The target is an archaeal RNA-binding protein of the YhbY family, or possibly one domain of it, and the binder is a 119-residue nanobody. All structures and binding effects described here are predicted, and none has been measured.

Target sequence: MSREFKPSVRIGKTGLTDGITEEIKGQLKSRILVKIKMNKGIYDREARIQIWEHLEQETGATLVMSRGNVGVLWLN

Starting nanobody: QVQLVESGGGLVQAGGSLRLSCAASGSISSIYDMGWYRQAPGKQRELVAAIDDNGTINYADSVKGRFTISRDNAKNTVYLQMNSLKPGDTAVYYCNLEDLGGFDNLDYWGQGTQVTVSS

Structure prediction before any mutation:
Amino acid sequence: MSREFKPSVRIGKTGLTDGITEEIKGQLKSRILVKIKMNKGIYDREARIQIWEHLEQETGATLVMSRGNVGVLWLN
Amino acid sequence: QVQLVESGGGLVQAGGSLRLSCAASGSISSIYDMGWYRQAPGKQRELVAAIDDNGTINYADSVKGRFTISRDNAKNTVYLQMNSLKPGDTAVYYCNLEDLGGFDNLDYWGQGTQVTVSS
């Protein structure tokens, strides 16, 4: 059974750019959940928390799961 | 469940080389990251090298140019080639797998393999 929920947005070394934020907003209009991945080994825990907080503020979505380098946003 | 089996650790003189391997088995999604971390006595565990599902690689500054991470996706195996070893590289090296395919990420760790570099 293939019930994989793959990340559809990546945040790399350049950080959370306006382009990435706009891509996330676009996906949230058409998807129930958007899964976002930060590349491994770049961000410490505090940096990841700040990225999630910024995304919630900019998108209006709710972070419904985060673990390690991955989080899931929901906008209803 | 995923199990990680590390190999390749040991005792080596400064300037020498070792190759670590870590094979993953079990129910692994099609998308996962792998990496190597190390912990010396009295110190916090630190990143050594990471390789993402798409092949993106990150190294700790202290190992750049000396260590090379690679992966064989057909075998679900990650390798760490360690050259020009220094006494400061002495640590337990841990393999890590982050499974990215589910709603929740699942994070798996090996039991660790000792690397000891003598002067």

Numbering runs sequentially along each chain, without an antibody numbering scheme. The site has a basic side, with target R10, K37 and loop residue K40, which initially meet binder D53, D52, D33 and E98. Its greasier side, formed by target F5, L33, M65, V70 and V72, meets the binder's CDR3. Each variant is compared with the parent sequence, meaning the best design so far.

## Variant 1: I31E, G102L, D104F

Together, these replacements are predicted to be deleterious. Binder E31 trades the isoleucine's contact with target K6 for a salt bridge to target R10. L102 keeps the backbone hydrogen bond to target K35, and F104 rests against target M65, which the aspartate only grazes. Binder E98, however, loses its bond to the backbone of target N69. No single replacement can be blamed, and the parent sequence stays.

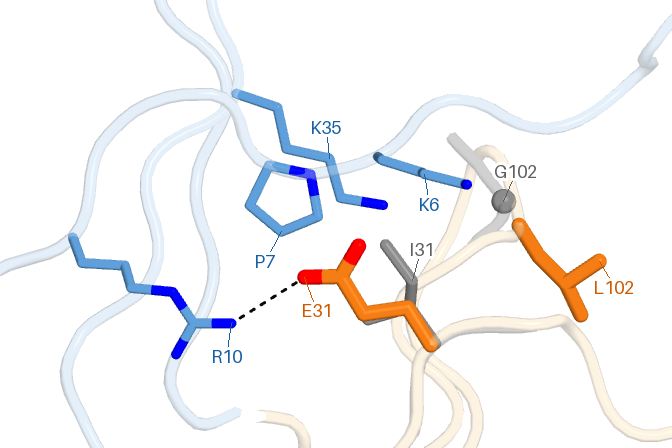
I31E and G102L near target K6, P7, R10 and K35, with old side chains gray, new ones orange and target residues blue. Only one of the repeated predictions is pictured each time, with dashes for its possible hydrogen bonds; the text goes by what most predictions agree on, which may be fewer bonds.

## Variant 2: D53Y

This CDR2 replacement is predicted to be deleterious. Binder D53 forms a salt bridge with target R10, whereas the tyrosine only brushes target K6, P7 and R10. Binder D33 picks up R10, but binder D52 loses its bridge to target K37. In this setting, the ring seems to offer too little in exchange for the disturbed charge pairs.

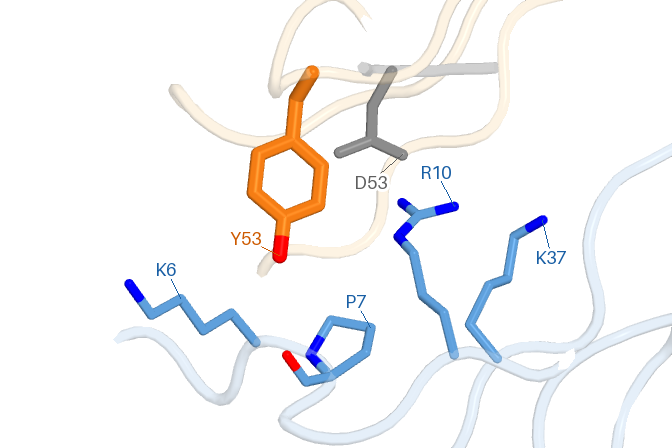
D53Y with target K6, P7, R10 and K37.

## Variant 3: D104S

A serine at this CDR3 position is predicted to be beneficial. The aspartate hardly reaches target M65, while the serine sits against it. A charged carboxylate is costly to desolvate beside a methionine, so removing it may be what helps. D104S is carried forward in the parent sequence.

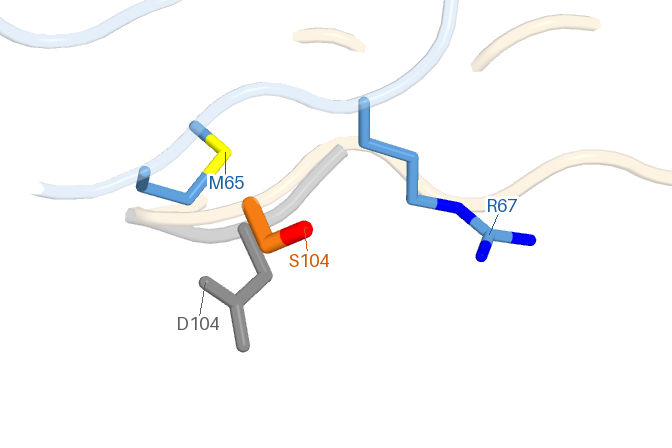
D104S with target M65 and R67.

## Variant 4: D53Y

On the S104 background, D53Y is again predicted to be deleterious. The tyrosine now hydrogen bonds to the backbone of target P7, but gives up the aspartate's salt bridge to target R10. Once more, binder D33 takes up R10 and binder D52 loses its bridge to target K37, so the same rearrangement may be responsible.

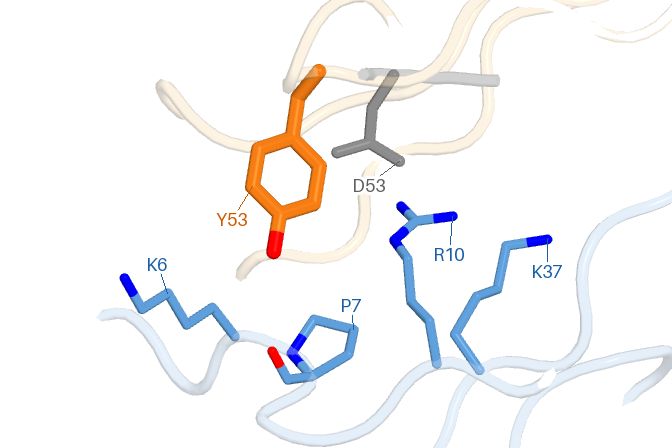
D53Y beside target K6, P7, R10 and K37.

## Variant 5: N54D

The predicted effect of N54D in CDR2 is neutral. The aspartate keeps the asparagine's contact with target R10 and adds a salt bridge, while binder E98 and N105 lose hydrogen bonds to target N69 and R67. Since binder D53 already pairs with R10, another acid may have little to add. The parent sequence keeps N54.

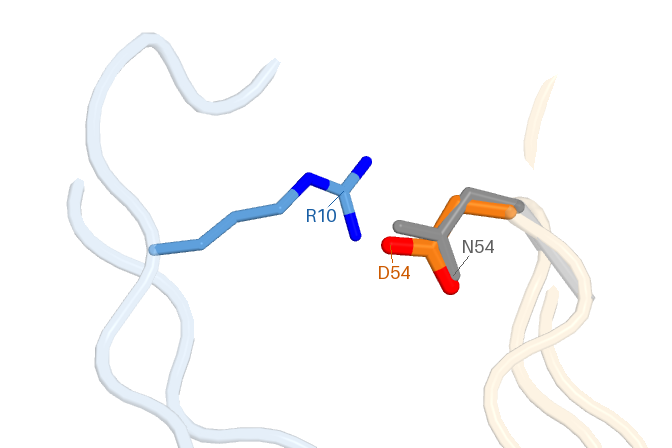
N54D with target R10.

## Variant 6: N96K, G102P, D107N

This CDR3 combination is predicted to be strongly deleterious, and no reliable complex emerges. In the parent sequence, binder N96 hydrogen bonds to target K40, the G102 backbone bonds to target K35, and D107 lies at the edge of target R67. A lysine could repel K40, and proline restricts the backbone and removes its amide hydrogen. Either could hurt, but neither is tested separately here.

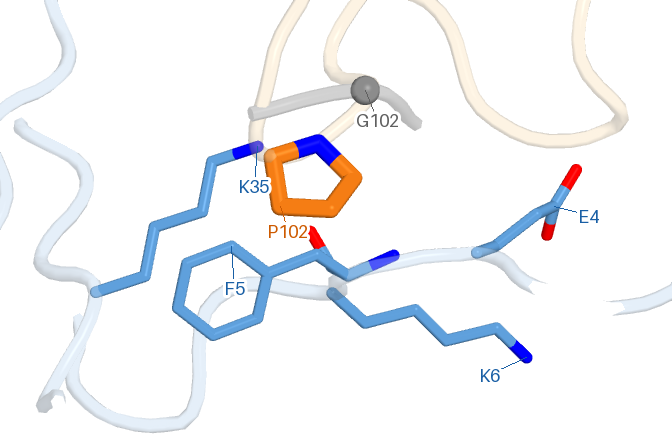
G102P laid onto the parent's pose, with target E4, F5, K6 and K35.

## Variant 7: I28F

Replacing I28 in CDR1 with phenylalanine is predicted to be deleterious. Neither side chain makes lasting contact with the target. Elsewhere, binder S29 and I31 gain contact with target E4, while binder D52 loses target N39 and binder E98 loses a bond to target N69. These shifts do not clearly explain the result.

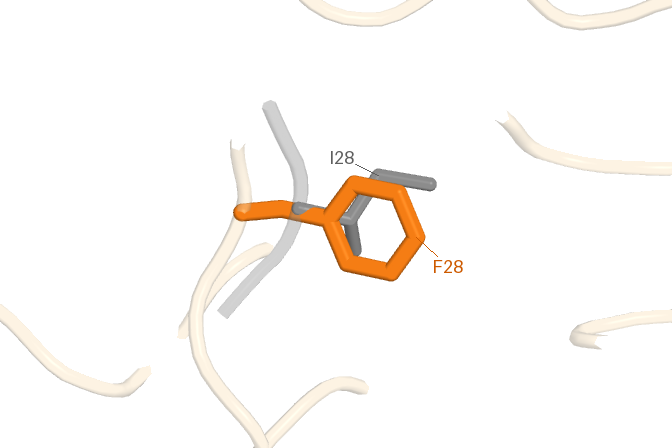
I28F, with no target residue close enough to be drawn.

## Variant 8: I31D, D52E, F103S

The three together are predicted to be strongly deleterious, leaving the binder without a dependable placement. In the parent sequence, binder I31 skims target E4, K6 and P7, D52 pairs with target K37, and F103 nestles among target F5, M65 and V72. Stripping the ring from that hydrophobic patch is a plausible cause, although the combination cannot establish it.

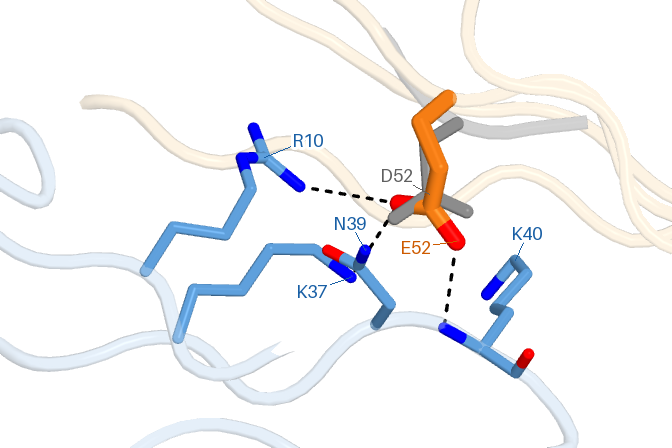
D52E with target R10, K37, N39 and K40.

## Variant 9: G102R

G102R is predicted to be neutral. Arginine makes the same backbone hydrogen bond to target K35 as glycine does, while binder N58 shifts its bond from the backbone of target K40 to that of G41. This CDR3 position seems to work through its main chain, with room for a large side chain. The parent sequence keeps glycine.

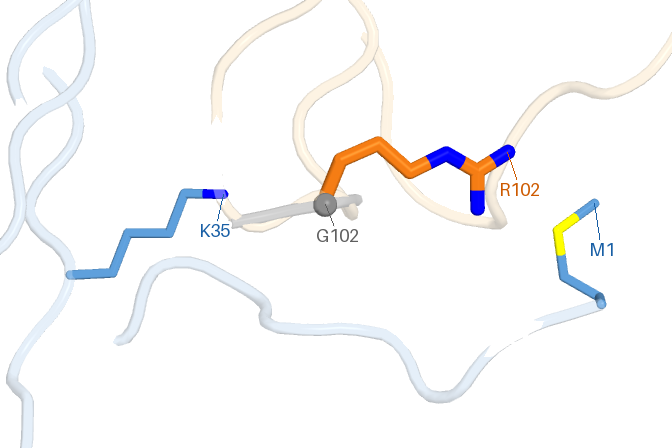
G102R with target M1 and K35.

## Variant 10: N96T

Threonine at binder position 96 is predicted to be deleterious. The asparagine hydrogen bonds to target K40, but the shorter threonine has no consistent partner. Binder D33 and A50 also lose contact with K40, and D52 loses its bridge to target K37. N96 may therefore help seat the lysine in this parent sequence.

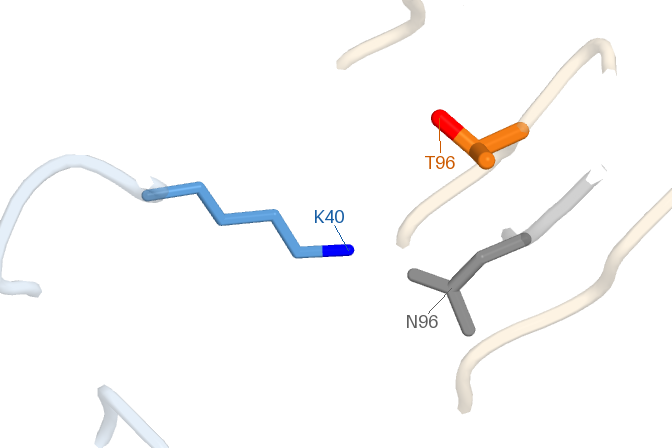
N96T with target K40.

## Variant 11: S104V

S104V is predicted to be neutral, so serine stays. Valine makes only glancing contact with target M65 and R67, where serine lies against M65. That suggests the earlier gain at this position owes more to removing the aspartate than to any special fit of serine.

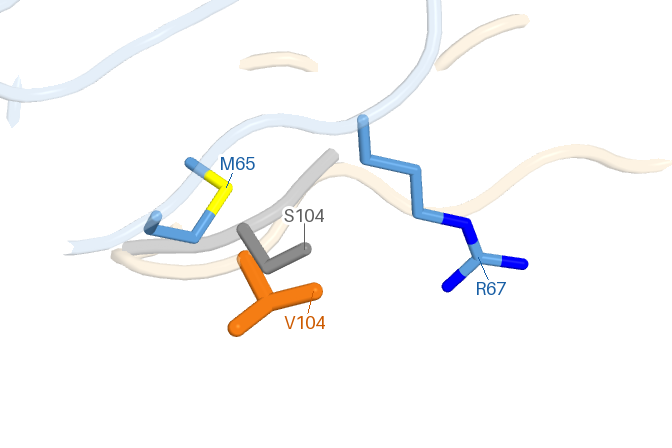
S104V with target M65 and R67.

## Variant 12: N58I

This CDR2 replacement is also predicted to be neutral. Binder N58 bonds to the backbone of target K40 and touches target I42, whereas isoleucine simply leans on K40. Binder D33 gains a salt bridge to K40, which may offset the lost bond and neighboring contacts. The parent sequence is unchanged.

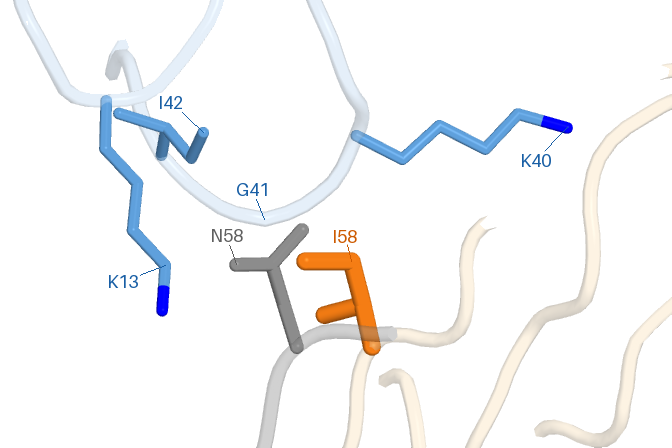
N58I with target K13, K40, G41 and I42.

## Variant 13: S30Q

Lengthening this CDR1 side chain is predicted to be deleterious. Binder S30 hydrogen bonds to target E4 through both its backbone and its hydroxyl, and glutamine keeps only the backbone bond. The short serine probably holds its donor at a distance that glutamine overshoots.

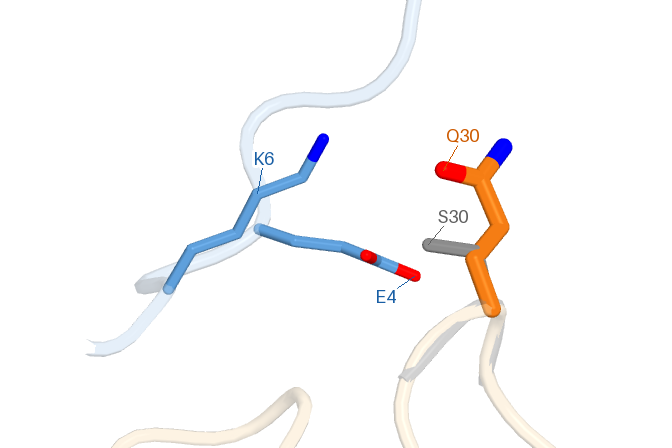
S30Q with target E4 and K6.

## Variant 14: M34Q, D53Y, N105P

This set is predicted to be beneficial. Binder position 34 goes from marginal contact with target K40 to no regular contact. Y53 gives up the salt bridge to target R10 but now lies against target P7 and K37. P105 loses the asparagine's hydrogen bonds to target R67, keeps contact with R67 and V70, and adds M65.

Proline may suit that partly hydrophobic surface and stiffen CDR3. D53Y fares poorly alone, so its partners either outweigh it or change how it fits, and the credit cannot be divided. All three enter the parent sequence.

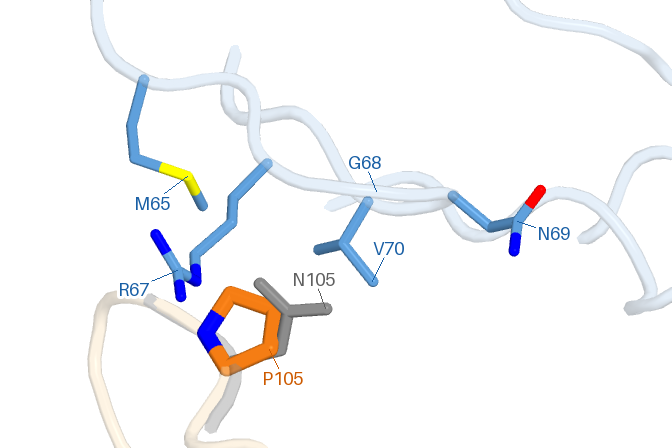
N105P with target M65, R67, G68, N69 and V70.

## Variant 15: Y53R, L100A, S104G

These replacements are predicted to be strongly deleterious as a group, and yield no trustworthy binding pose. In the parent sequence, binder Y53 covers target P7 and K37, L100 also contacts K37, and S104 meets target M65. Arginine brings positive charge to a basic surface, alanine removes bulk, and glycine may loosen the loop. Any of these could contribute.

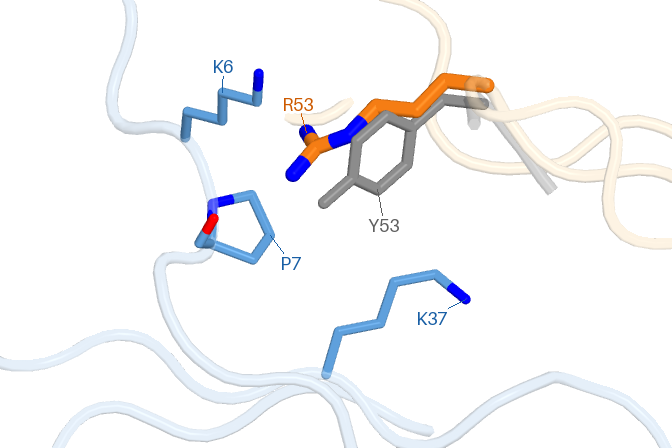
Y53R laid onto the parent's pose, with target K6, P7 and K37.

## Variant 16: D52K

Reversing the charge at this CDR2 position is predicted to be strongly deleterious. Binder D52 forms a salt bridge with target K37, and with lysine there the complex cannot be modelled with confidence. Repulsion from target K37 and the nearby R10 and K40 is the likely reason.

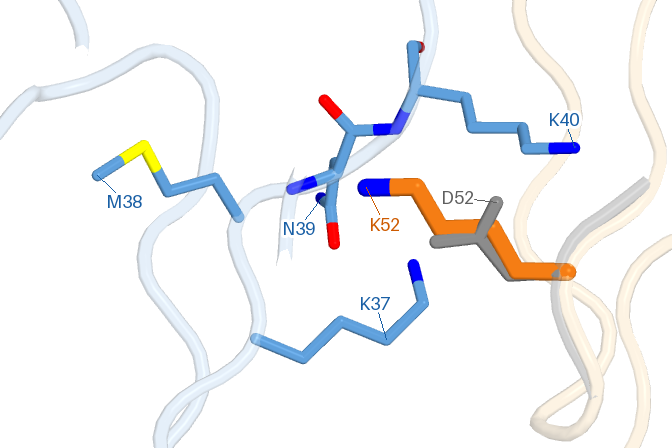
D52K laid onto the parent's pose, with target K37, M38, N39 and K40.

## Variant 17: D52E

On its own, D52E is predicted to be strongly beneficial. In this parent sequence the aspartate pairs only with target K37. Glutamate bridges both K37 and R10, contacts target N39 and K40, and bonds to the K40 backbone. Binder D33 also gains a salt bridge to K40.

The extra methylene apparently lets one acid span both basic residues, supplying the charge partner that R10 loses with D53Y. The failure of variant 8 thus probably reflects its other replacements or its different background. D52E joins the parent sequence.

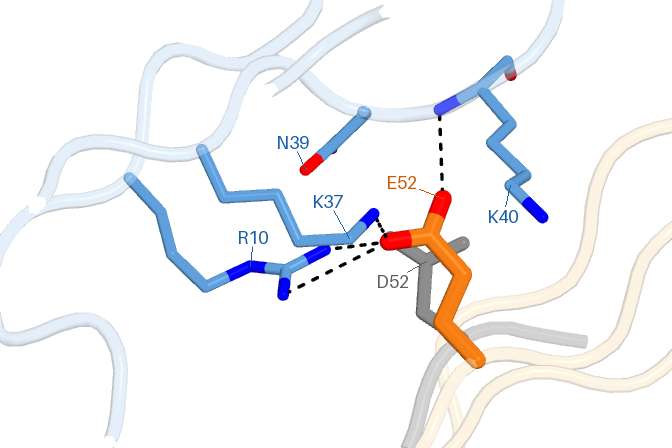
D52E among target R10, K37, N39 and K40.

## Variant 18: P105D

Aspartate in place of the CDR3 proline is predicted to be strongly deleterious. It still touches target R67 and V70, but loses M65 and forms no salt bridge with R67. Binder Y53 also loses contact with target P7 and K37, and D33 its bridge to target K40. An unpaired charge on a greasy surface, a looser loop, or both could explain this. P105 stays.

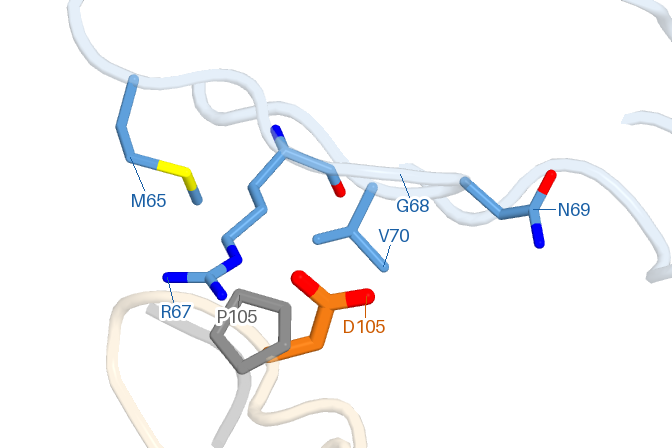
P105D with target M65, R67, G68, N69 and V70.

## The resulting design

Variant 17 is the best overall, carrying M34Q, D52E, D53Y, D104S and N105P. It is predicted to bind much better than the starting nanobody, and its interface is modelled with confidence.

Final sequence: QVQLVESGGGLVQAGGSLRLSCAASGSISSIYDQGWYRQAPGKQRELVAAIEYNGTINYADSVKGRFTISRDNAKNTVYLQMNSLKPGDTAVYYCNLEDLGGFSPLDYWGQGTQVTVSS

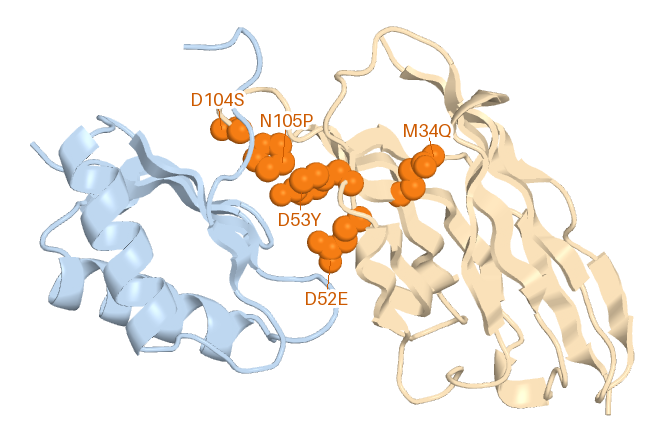
The whole final complex, with the target pale blue, the binder pale orange and side chains that differ from the start as orange spheres.

## What this target wants

On the basic side, the predictions favor well-placed acids. Binder E52 spans target R10 and K37, while binder D33 and E98 engage target K40. Placement seems to matter more than total charge, since an added acid at binder position 54 brings no gain. Y53 fits against target P7, R10 and K37 in the final design, but is disfavored as a lone change to the earlier sequences.

On the greasier side, the favored models place binder F103 among target F5, L33, M65 and V72, followed by a small uncharged residue at 104 and proline at 105. The backbone of binder residues 100 to 102 bonds to target F5 and K35, and S30 supplies a short donor for target E4. Binder positions 58 and 102 show some tolerance.

The predictions argue against lysine at binder position 52, aspartate at 104 or 105, glutamine at 30, threonine at 96 and phenylalanine at 28. Shrinking L100 or F103 also looks risky, although each is tested only alongside other replacements.